Tuning a helical minibinder against an Rrf2 family regulator

The target is an Rrf2 family transcriptional regulator from Planctomycetota, and the sequence used here may be just one domain of it.

Target sequence: MISPHASARCLLPIARTNCSYADRPGQCDEKKEVIVKINQDFTMSVETVLFLKKRKNSDYLQASEIAKALNFSVGYLQKVIQMLSRQGIVECKRGRIGGVRVRAKVITLLDLWRATCGGLDYTDPVLDIMKRPLKAFADSMSKVVLYNRK

Starting binder, 76 residues: SSEEIKEMLEELIEFLDEVIEEKKKGKIKKKEVRKKFDKIVKKMKKLAKKRNPKEADLLETRLQIGKIIIRVLLRN

Backbone model:
């Protein structure tokens, strides 16, 4: 079973293997880097879906074309596209006429949040006492529809 | 206290739900929404400065999600 705790995965140090927040809080920006990365993954997923929505055809679009249009790194965008593909939001096809296209019939902000950042972490004591507001926050994200195929 | 954080998150959520309803009805007043959101941002940042790192991270993460929601809602 894959862990249901997305925040635990998102909180893992990425920048330096020898640096921990507890050991060197003033020398290490690991928390800042994790927060920035979460914003980039989620933001890029939103922009990608909105870009694909404007095309409104079923044709595949190369990641390089999307990255050029949105001024993103192709390599990083491909990573985000794989996150979306794993959740069934987009589908990928290899080759010259391949690329990425929307697969899901309906895409909400919550779908993109779950795909890029996982779910809410309910095991942290702070999150436990905030559980009701955080669930309502997820409800709000589920109401923001980015894509809806007739 | 933890109740202050809960109340602040509820205030943010109520605001976001209000803007979602305004968008659904075609009634969004972009300048007014930005002004109200800026006030909420200031309140959340003030509260975050008074909290331990875990609580501050929670507030900042939810603020960043709120910023994205508002950006999406005001785009059209």
């Amino acid at each position: 079973m894959i862990s249901p705790h997305a925040s635990a995965r998102c909180l893992l140090p990425i920048a330096r293997t020898n640096c921990s927040y507890a050991d060197r809080p003033g020398q290490c920006d690991e928390k800042k880097e994790v927060i920035v990365k979460i914003n980039q993954d989620f933001t890029m997923s939103v922009e990608t879906v909105l870009f694909l929505k404007k095309r409104k055809n079923s044709d595949y679009l190369q990641a390089s074309e999307i990255a050029k249009a949105l001024n993103f790194s192709v390599g990083y965008l491909q990573k985000v596209i794989q996150m979306l593909s794993r959740q069934g939001i987009v589908e990928c096809k290899r080759g010259r006429i391949g690329g990425v296209r929307v697969r899901a019939k309906v895409i909400t902000l919550l779908d993109l949040w779950r795909a890029t950042c996982g779910g809410l972490d309910y095991t942290d004591p702070v999150l436990d006492i905030m559980k009701r507001p955080l669930k309502a926050f997820a409800d709000s994200m589920s109401k923001v529809v980015l894509y809806n195929r007739k | 206290s933890s109740e202050e954080i809960k109340e602040m998150l509820e205030e943010l959520i109520e605001f976001l739900d209000e803007v979602i309803e305004e968008k659904k009805k075609g009634k969004i007043k972009k300048k007014e929404v930005r002004k109200k959101f800026d006030k909420i941002v200031k309140k959340m940042k003030k509260l975050a400065k008074k909290r331990n790192p875990k609580e501050a991270d929670l507030l900042e993460t939810r603020l960043q999600i709120g910023k994205i929601i508002i950006r999406v809602l005001l785009r059209n």

The site is mostly helical. It includes hydrophobic target residues such as I35, F42, W113, M130, F137 and V144, along with charged ones such as K31, E47 and K143. The binder faces it with its first and third helices. All structures and binding outcomes here are computed, not measured. Each mutant is built on the best design so far, called the baseline, and compared with it.

The first mutant is I13→K/I69→L. Binder I13, on helix 1, rests against target P133, A136 and F137, while I69, on helix 3, meets target L109 and M141. With both swaps in place, the target is predicted to be engaged about as well as by the baseline, which stays. The pose shifts: K13 keeps F137, and L69 trades M141 for V144. Binder D57 picks up target K31, while binder D17 loses its salt bridge to target K143. Lysine's long carbon stem may stand in for part of the isoleucine.

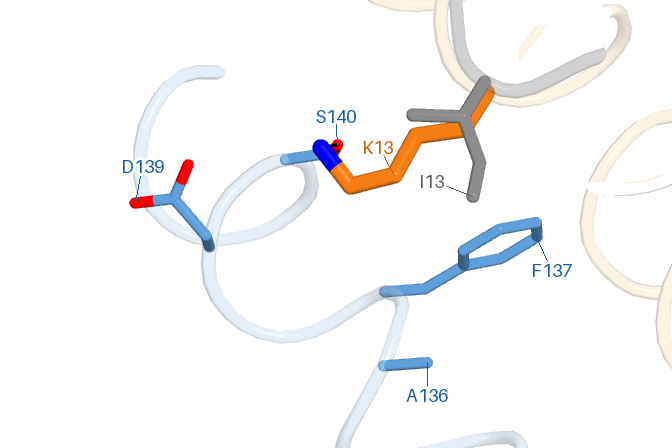
Binder I13→K near target A136, F137, D139 and S140, with the old binder laid onto the new pose, the old side chain in gray, the new one in orange and target residues in blue. In every panel, a dashed line is a polar contact in that particular model; a bond that most other predictions lack is treated as absent in the text.

Next comes I20→V/I68→A. Binder I20 lies against target S140, K143 and V144, and I68 sits on target F42. For this mutant, predicted affinity falls relative to the baseline. No reliable pose emerges, so there are no new contacts to read. Both swaps shorten a hydrophobic side chain, and the lost packing at either could be responsible.

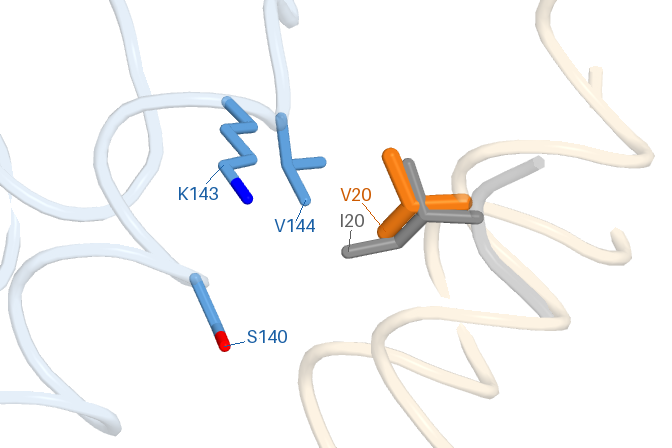
Binder I20→V beside target S140, K143 and V144.

I13→D/I68→D puts acids in place of the binder isoleucines that cover target P133, A136 and F137 on one side and F42 on the other. This mutant is predicted to bind far less tightly than the baseline, and its placement on the target is uncertain. Aspartate holds its charge close to the backbone, so pressing it against a nonpolar surface probably costs hydration with little in return.

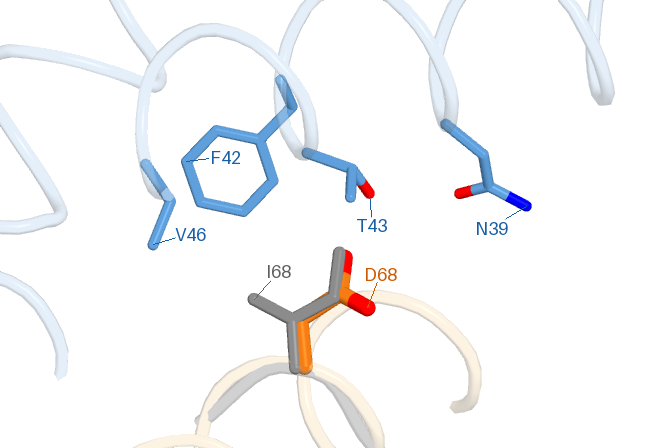
Binder I68→D, with the mutant laid onto the earlier design's pose, near target N39, F42, T43 and V46.

In E10→A/R62→Q, binder E10 only grazes target P133, while R62 lies across target L134 and F137. The computed affinity comes out about even, and the baseline is kept. A10 has no lasting contact, and Q62 settles against M130 and F137. Neither original charge seems essential.

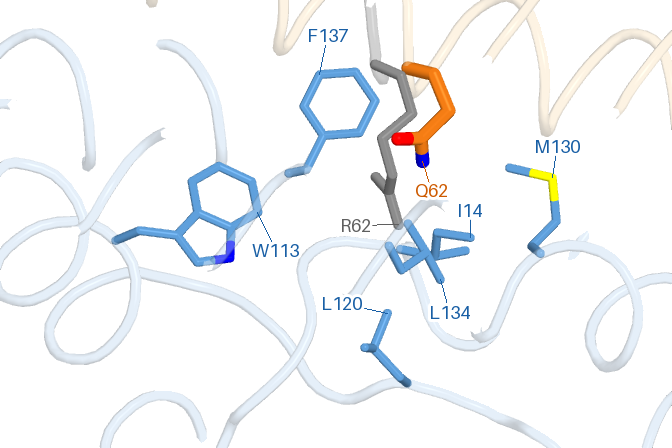
Binder R62→Q among target I14, W113, L120, M130, L134 and F137.

L12→Q/E55→L changes a helix 1 leucine that leans on target F137 and a helix 3 glutamate with no regular partner on the target. Swapped into the baseline, the pair impairs predicted binding. Q12 hardly reaches F137, and L55 finds no stable contact. The likelier cause is the polar amide replacing leucine beside an aromatic ring, though the two swaps are not separated.

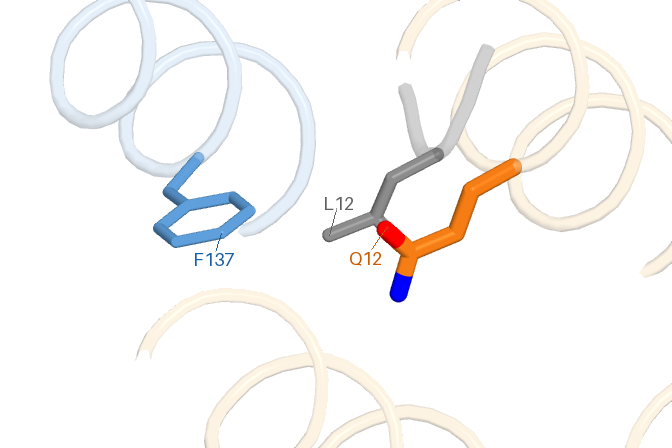
Binder L12→Q next to target F137.

L58→Q/V72→F alters two spots on helix 3. Binder L58 contacts target L127 and M130, and V72 lightly brushes target V46, V144 and L146. Against the baseline, this mutant ranks lower for predicted binding, and it has no dependable pose. Glutamine may be too polar for the patch under position 58, or phenylalanine too bulky for the space at 72.

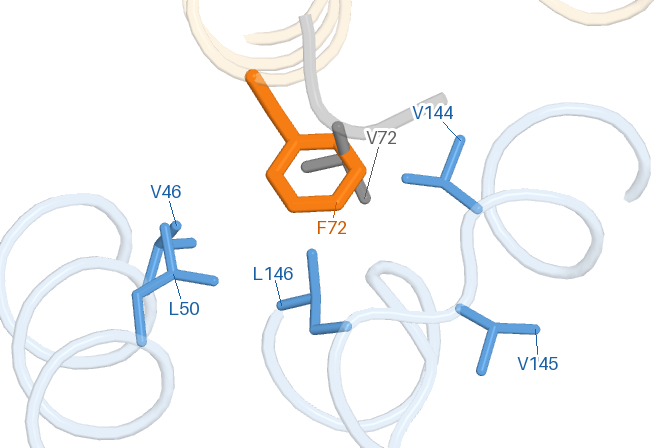
Binder V72→F near target V46, L50, V144, V145 and L146.

E55→L returns in E55→L/D57→E. Binder E55 has no consistent target contact, and D57 just skims target I35. With these swaps, the target is predicted to be engaged better, and the mutant becomes the baseline. L55 now grazes target L127, and E57 packs against I35, plausibly because glutamate reaches one carbon farther. Since L55 can be part of an improvement, L12→Q looks more suspect for the earlier loss.

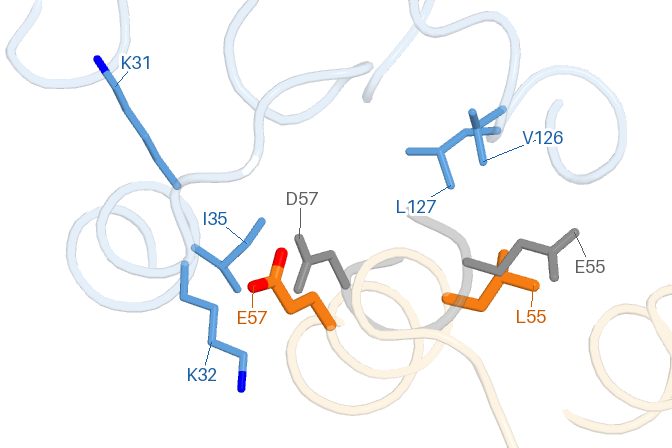
Binder D57→E and E55→L with target K31, K32, I35, V126 and L127.

The next mutant is I5→V/I69→M. Binder I5 touches target M130, and in this baseline I69 rests on target L109. Predicted affinity rises by a large margin, and both swaps are carried forward. V5 keeps M130, while M69 spreads over L109, F137, S140 and M141. Binder T61 also gains target W113. Methionine's long, flexible chain may fit this hollow better than branched isoleucine or the leucine tried earlier. The contacts point toward M69, but it is never tested apart from V5.

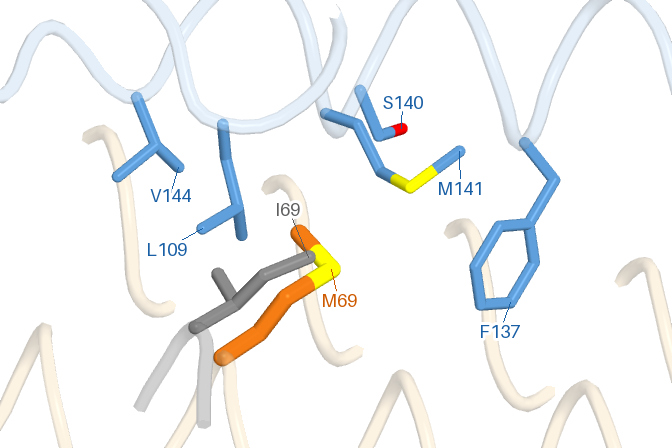
Binder I69→M among target L109, F137, S140, M141 and V144.

T61→R/I65→F enlarges two neighbors on helix 3. Binder T61 contacts target W113, and I65 nestles against W113, F137 and M141. This mutant is expected to bind less tightly than the baseline. R61 makes only glancing contact with target I35, I38, W113 and Y122, and F65 gains F42 but gives up M141. Compact side chains may simply fit better in this aromatic stretch.

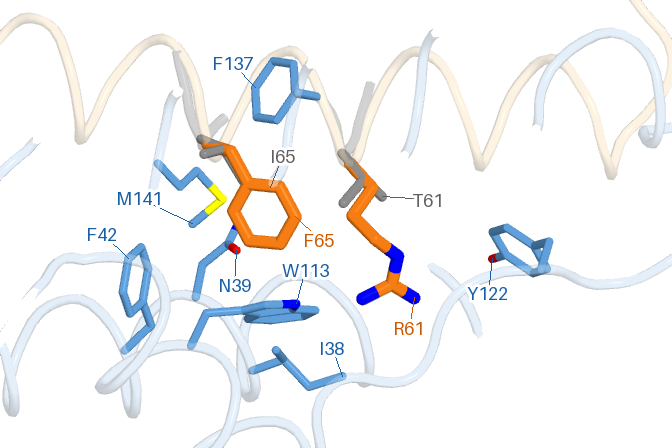
Binder I65→F and T61→R with target I38, N39, F42, W113, Y122, F137 and M141.

In L12→E/L73→Q, binder L12 lies on target F137, and L73 is in light contact with target V144. The modelled affinity comes out far behind the baseline. E12 and Q73 only skim those same partners. Both polar replacements for L12 have now appeared in weaker predictions, suggesting that F137 favors hydrophobic cover. Losing the leucines might also loosen the binder's own helical packing.

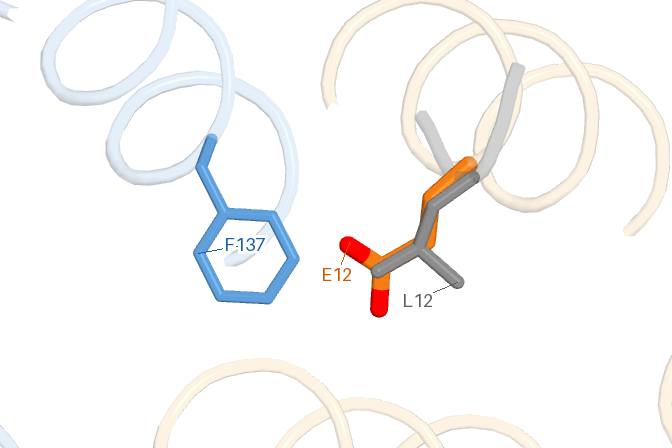
Binder L12→E next to target F137.

Q64→K/I70→V involves a binder glutamine that brushes target I35 and N39 and an isoleucine with no persistent target contact. Swapped in, the pair leaves predicted binding about the same, and the baseline stands. Neither new residue holds a contact. Elsewhere, binder K6, I68 and M69 gain target I129, V46 and V144 respectively, while the salt bridges from binder D17 to target K143 and binder R75 to target E47 disappear. The gains and losses may cancel.

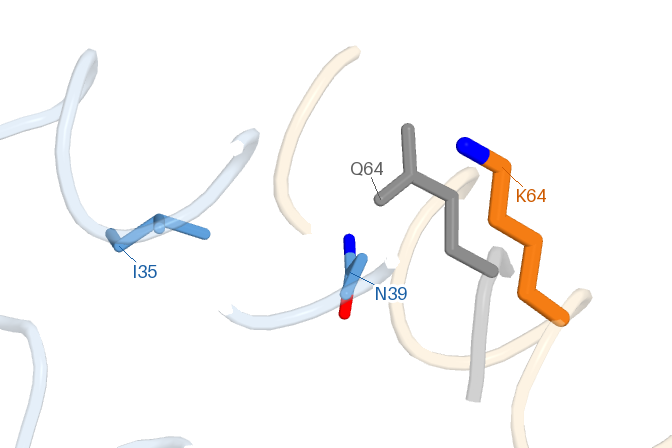
Binder Q64→K near target I35 and N39.

L55→A/V72→S changes two lightly engaged binder residues: L55 grazes target L127 and M130, and V72 grazes target V46, V144 and L146. The mutant ranks far below the baseline for predicted binding. A55 loses touch, while S72 keeps the same faint contacts. Binder K54 loses its packing and salt bridge with target D124, and binder L58 comes off target L127. Even light hydrophobic contacts may help seat helix 3, although either swap could drive the drop.

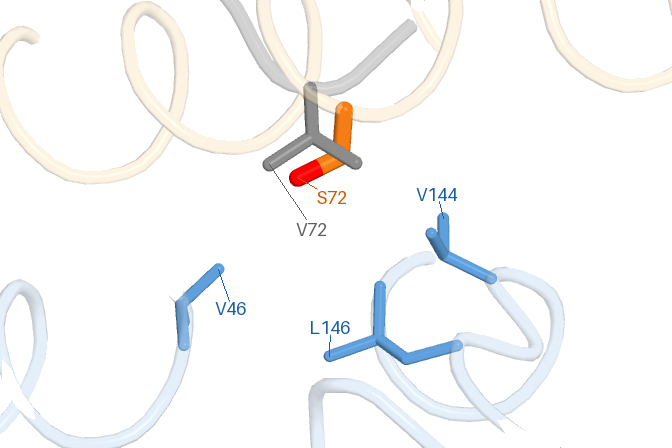
Binder V72→S near target V46, V144 and L146.

In L9→M/G66→Y, binder L9 sits on target P133, and G66, on helix 3, is just within reach of target F137. With these swaps, the target is predicted to be engaged far worse than by the baseline. M9 contacts M130 and P133, and Y66 meets F137, but the pose moves. Binder L12 and L16 both lose F137, and V5 loses M130. Binder T61 gains target I35, while binder K6 ends up near the like-charged target R132. A plausible reading is that tyrosine takes up space that glycine left open and pushes helix 1 aside.

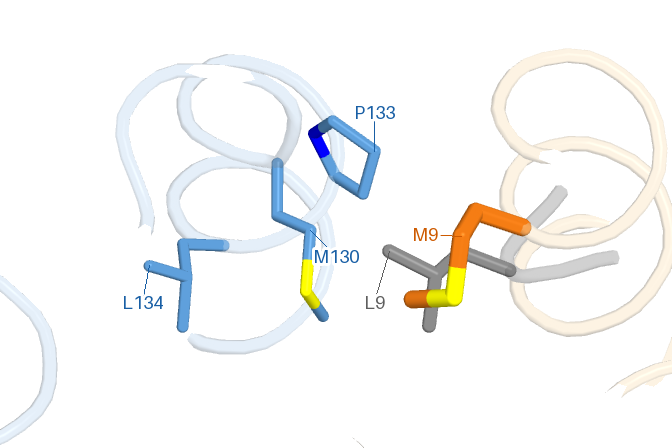
Binder L9→M beside target M130, P133 and L134.

I13→T/R62→S shrinks two binder side chains. I13 covers target P133, A136 and F137, and R62 lies on L134 and F137, here with a salt bridge to target D121. Predicted affinity stays roughly level, so the baseline is unchanged. T13 retains A136 and S62 retains F137. Binder L9 extends to L134 and F137, perhaps compensating, while binder K6 gains target I129 and binder L58 loses target L127. Position 13 has now tolerated lysine and threonine, which casts more suspicion on D68 in the double aspartate mutant without clearing D13.

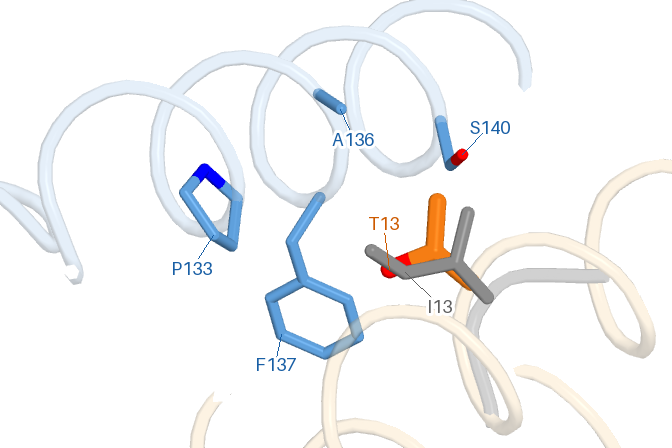
Binder I13→T with target P133, A136, F137 and S140.

K46→R/Q64→E pairs a swap on binder helix 2, where K46 has no lasting target contact, with one at Q64, which skims target I35 and N39. This mutant is predicted to bind more tightly and becomes the baseline. R46 still has no steady partner, but E64 packs against target I35 and I38. Binder E60 forms a salt bridge with target K31, and binder T61 moves from target W113 to I38. Helix 3 appears to settle more closely here, perhaps helped by extra negative charge near K31, where lysine at 64 brought no gain. The contacts reveal no role for R46.

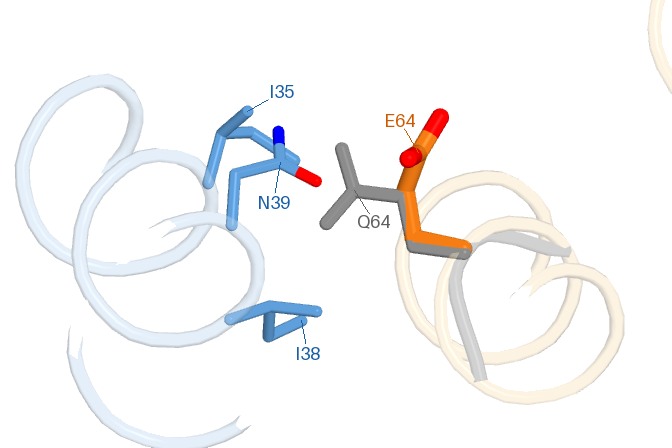
Binder Q64→E beside target I35, I38 and N39.

L9→V/I68→V trims binder L9, which rests on target P133, and I68, which rests on target F42. The predicted affinity comes out about even, and the baseline stays. V9 contacts target M130 instead, and V68 keeps F42. Binder K6 takes up P133, while binder L55 and T61 gain target L127 and W113. Valine seems to keep enough hydrophobic bulk at 68, which alanine and aspartate may lack.

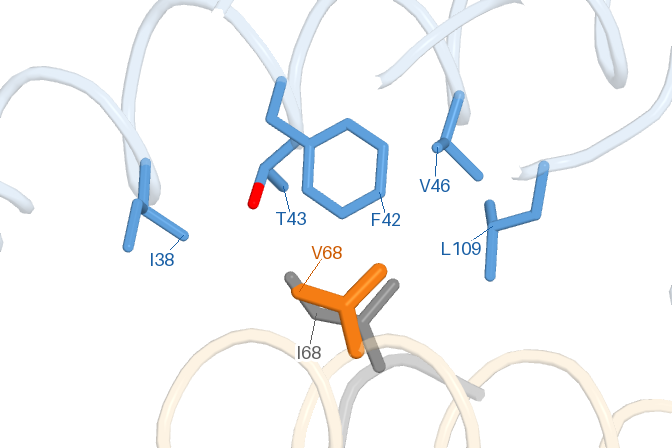
Binder I68→V near target I38, F42, T43, V46 and L109.

The best design overall carries I5→V/K46→R/E55→L/D57→E/Q64→E/I69→M. It is predicted to bind far better than the starting binder, with a confidently modelled interface.

Final sequence: SSEEVKEMLEELIEFLDEVIEEKKKGKIKKKEVRKKFDKIVKKMKRLAKKRNPKLAELLETRLEIGKIMIRVLLRN

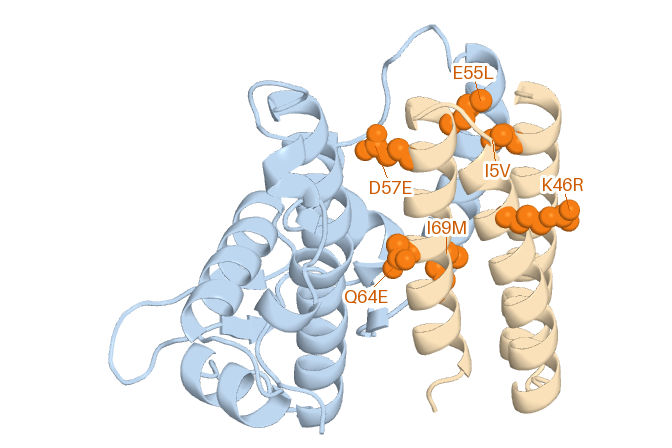
The whole final complex, with the target in pale blue, the binder in pale orange and side chains that differ from the start as orange spheres.

For this target, the predictions favor a hydrophobic face centered on target F137, covered by binder L12 and L16 from helix 1 and I65 and M69 from helix 3. Flexible methionine looks best at 69, and isoleucine or valine suits 68, over target F42. They also favor keeping binder I20, V72 and L73 around target V144 and L146, and L55 and L58 near target L127 and M130. Glutamates at binder 57 and 64, toward target I35, each belong to an improved mutant. Binder positions 13 and 62 appear more forgiving.

The predictions disfavor polar residues at binder 12, alanine or aspartate at 68, and serine or phenylalanine at 72. They also warn against bulk at 61, 65 and 66, where a new contact can come at the cost of existing ones. Because every mutant carries two swaps, these preferences at single positions remain inferences.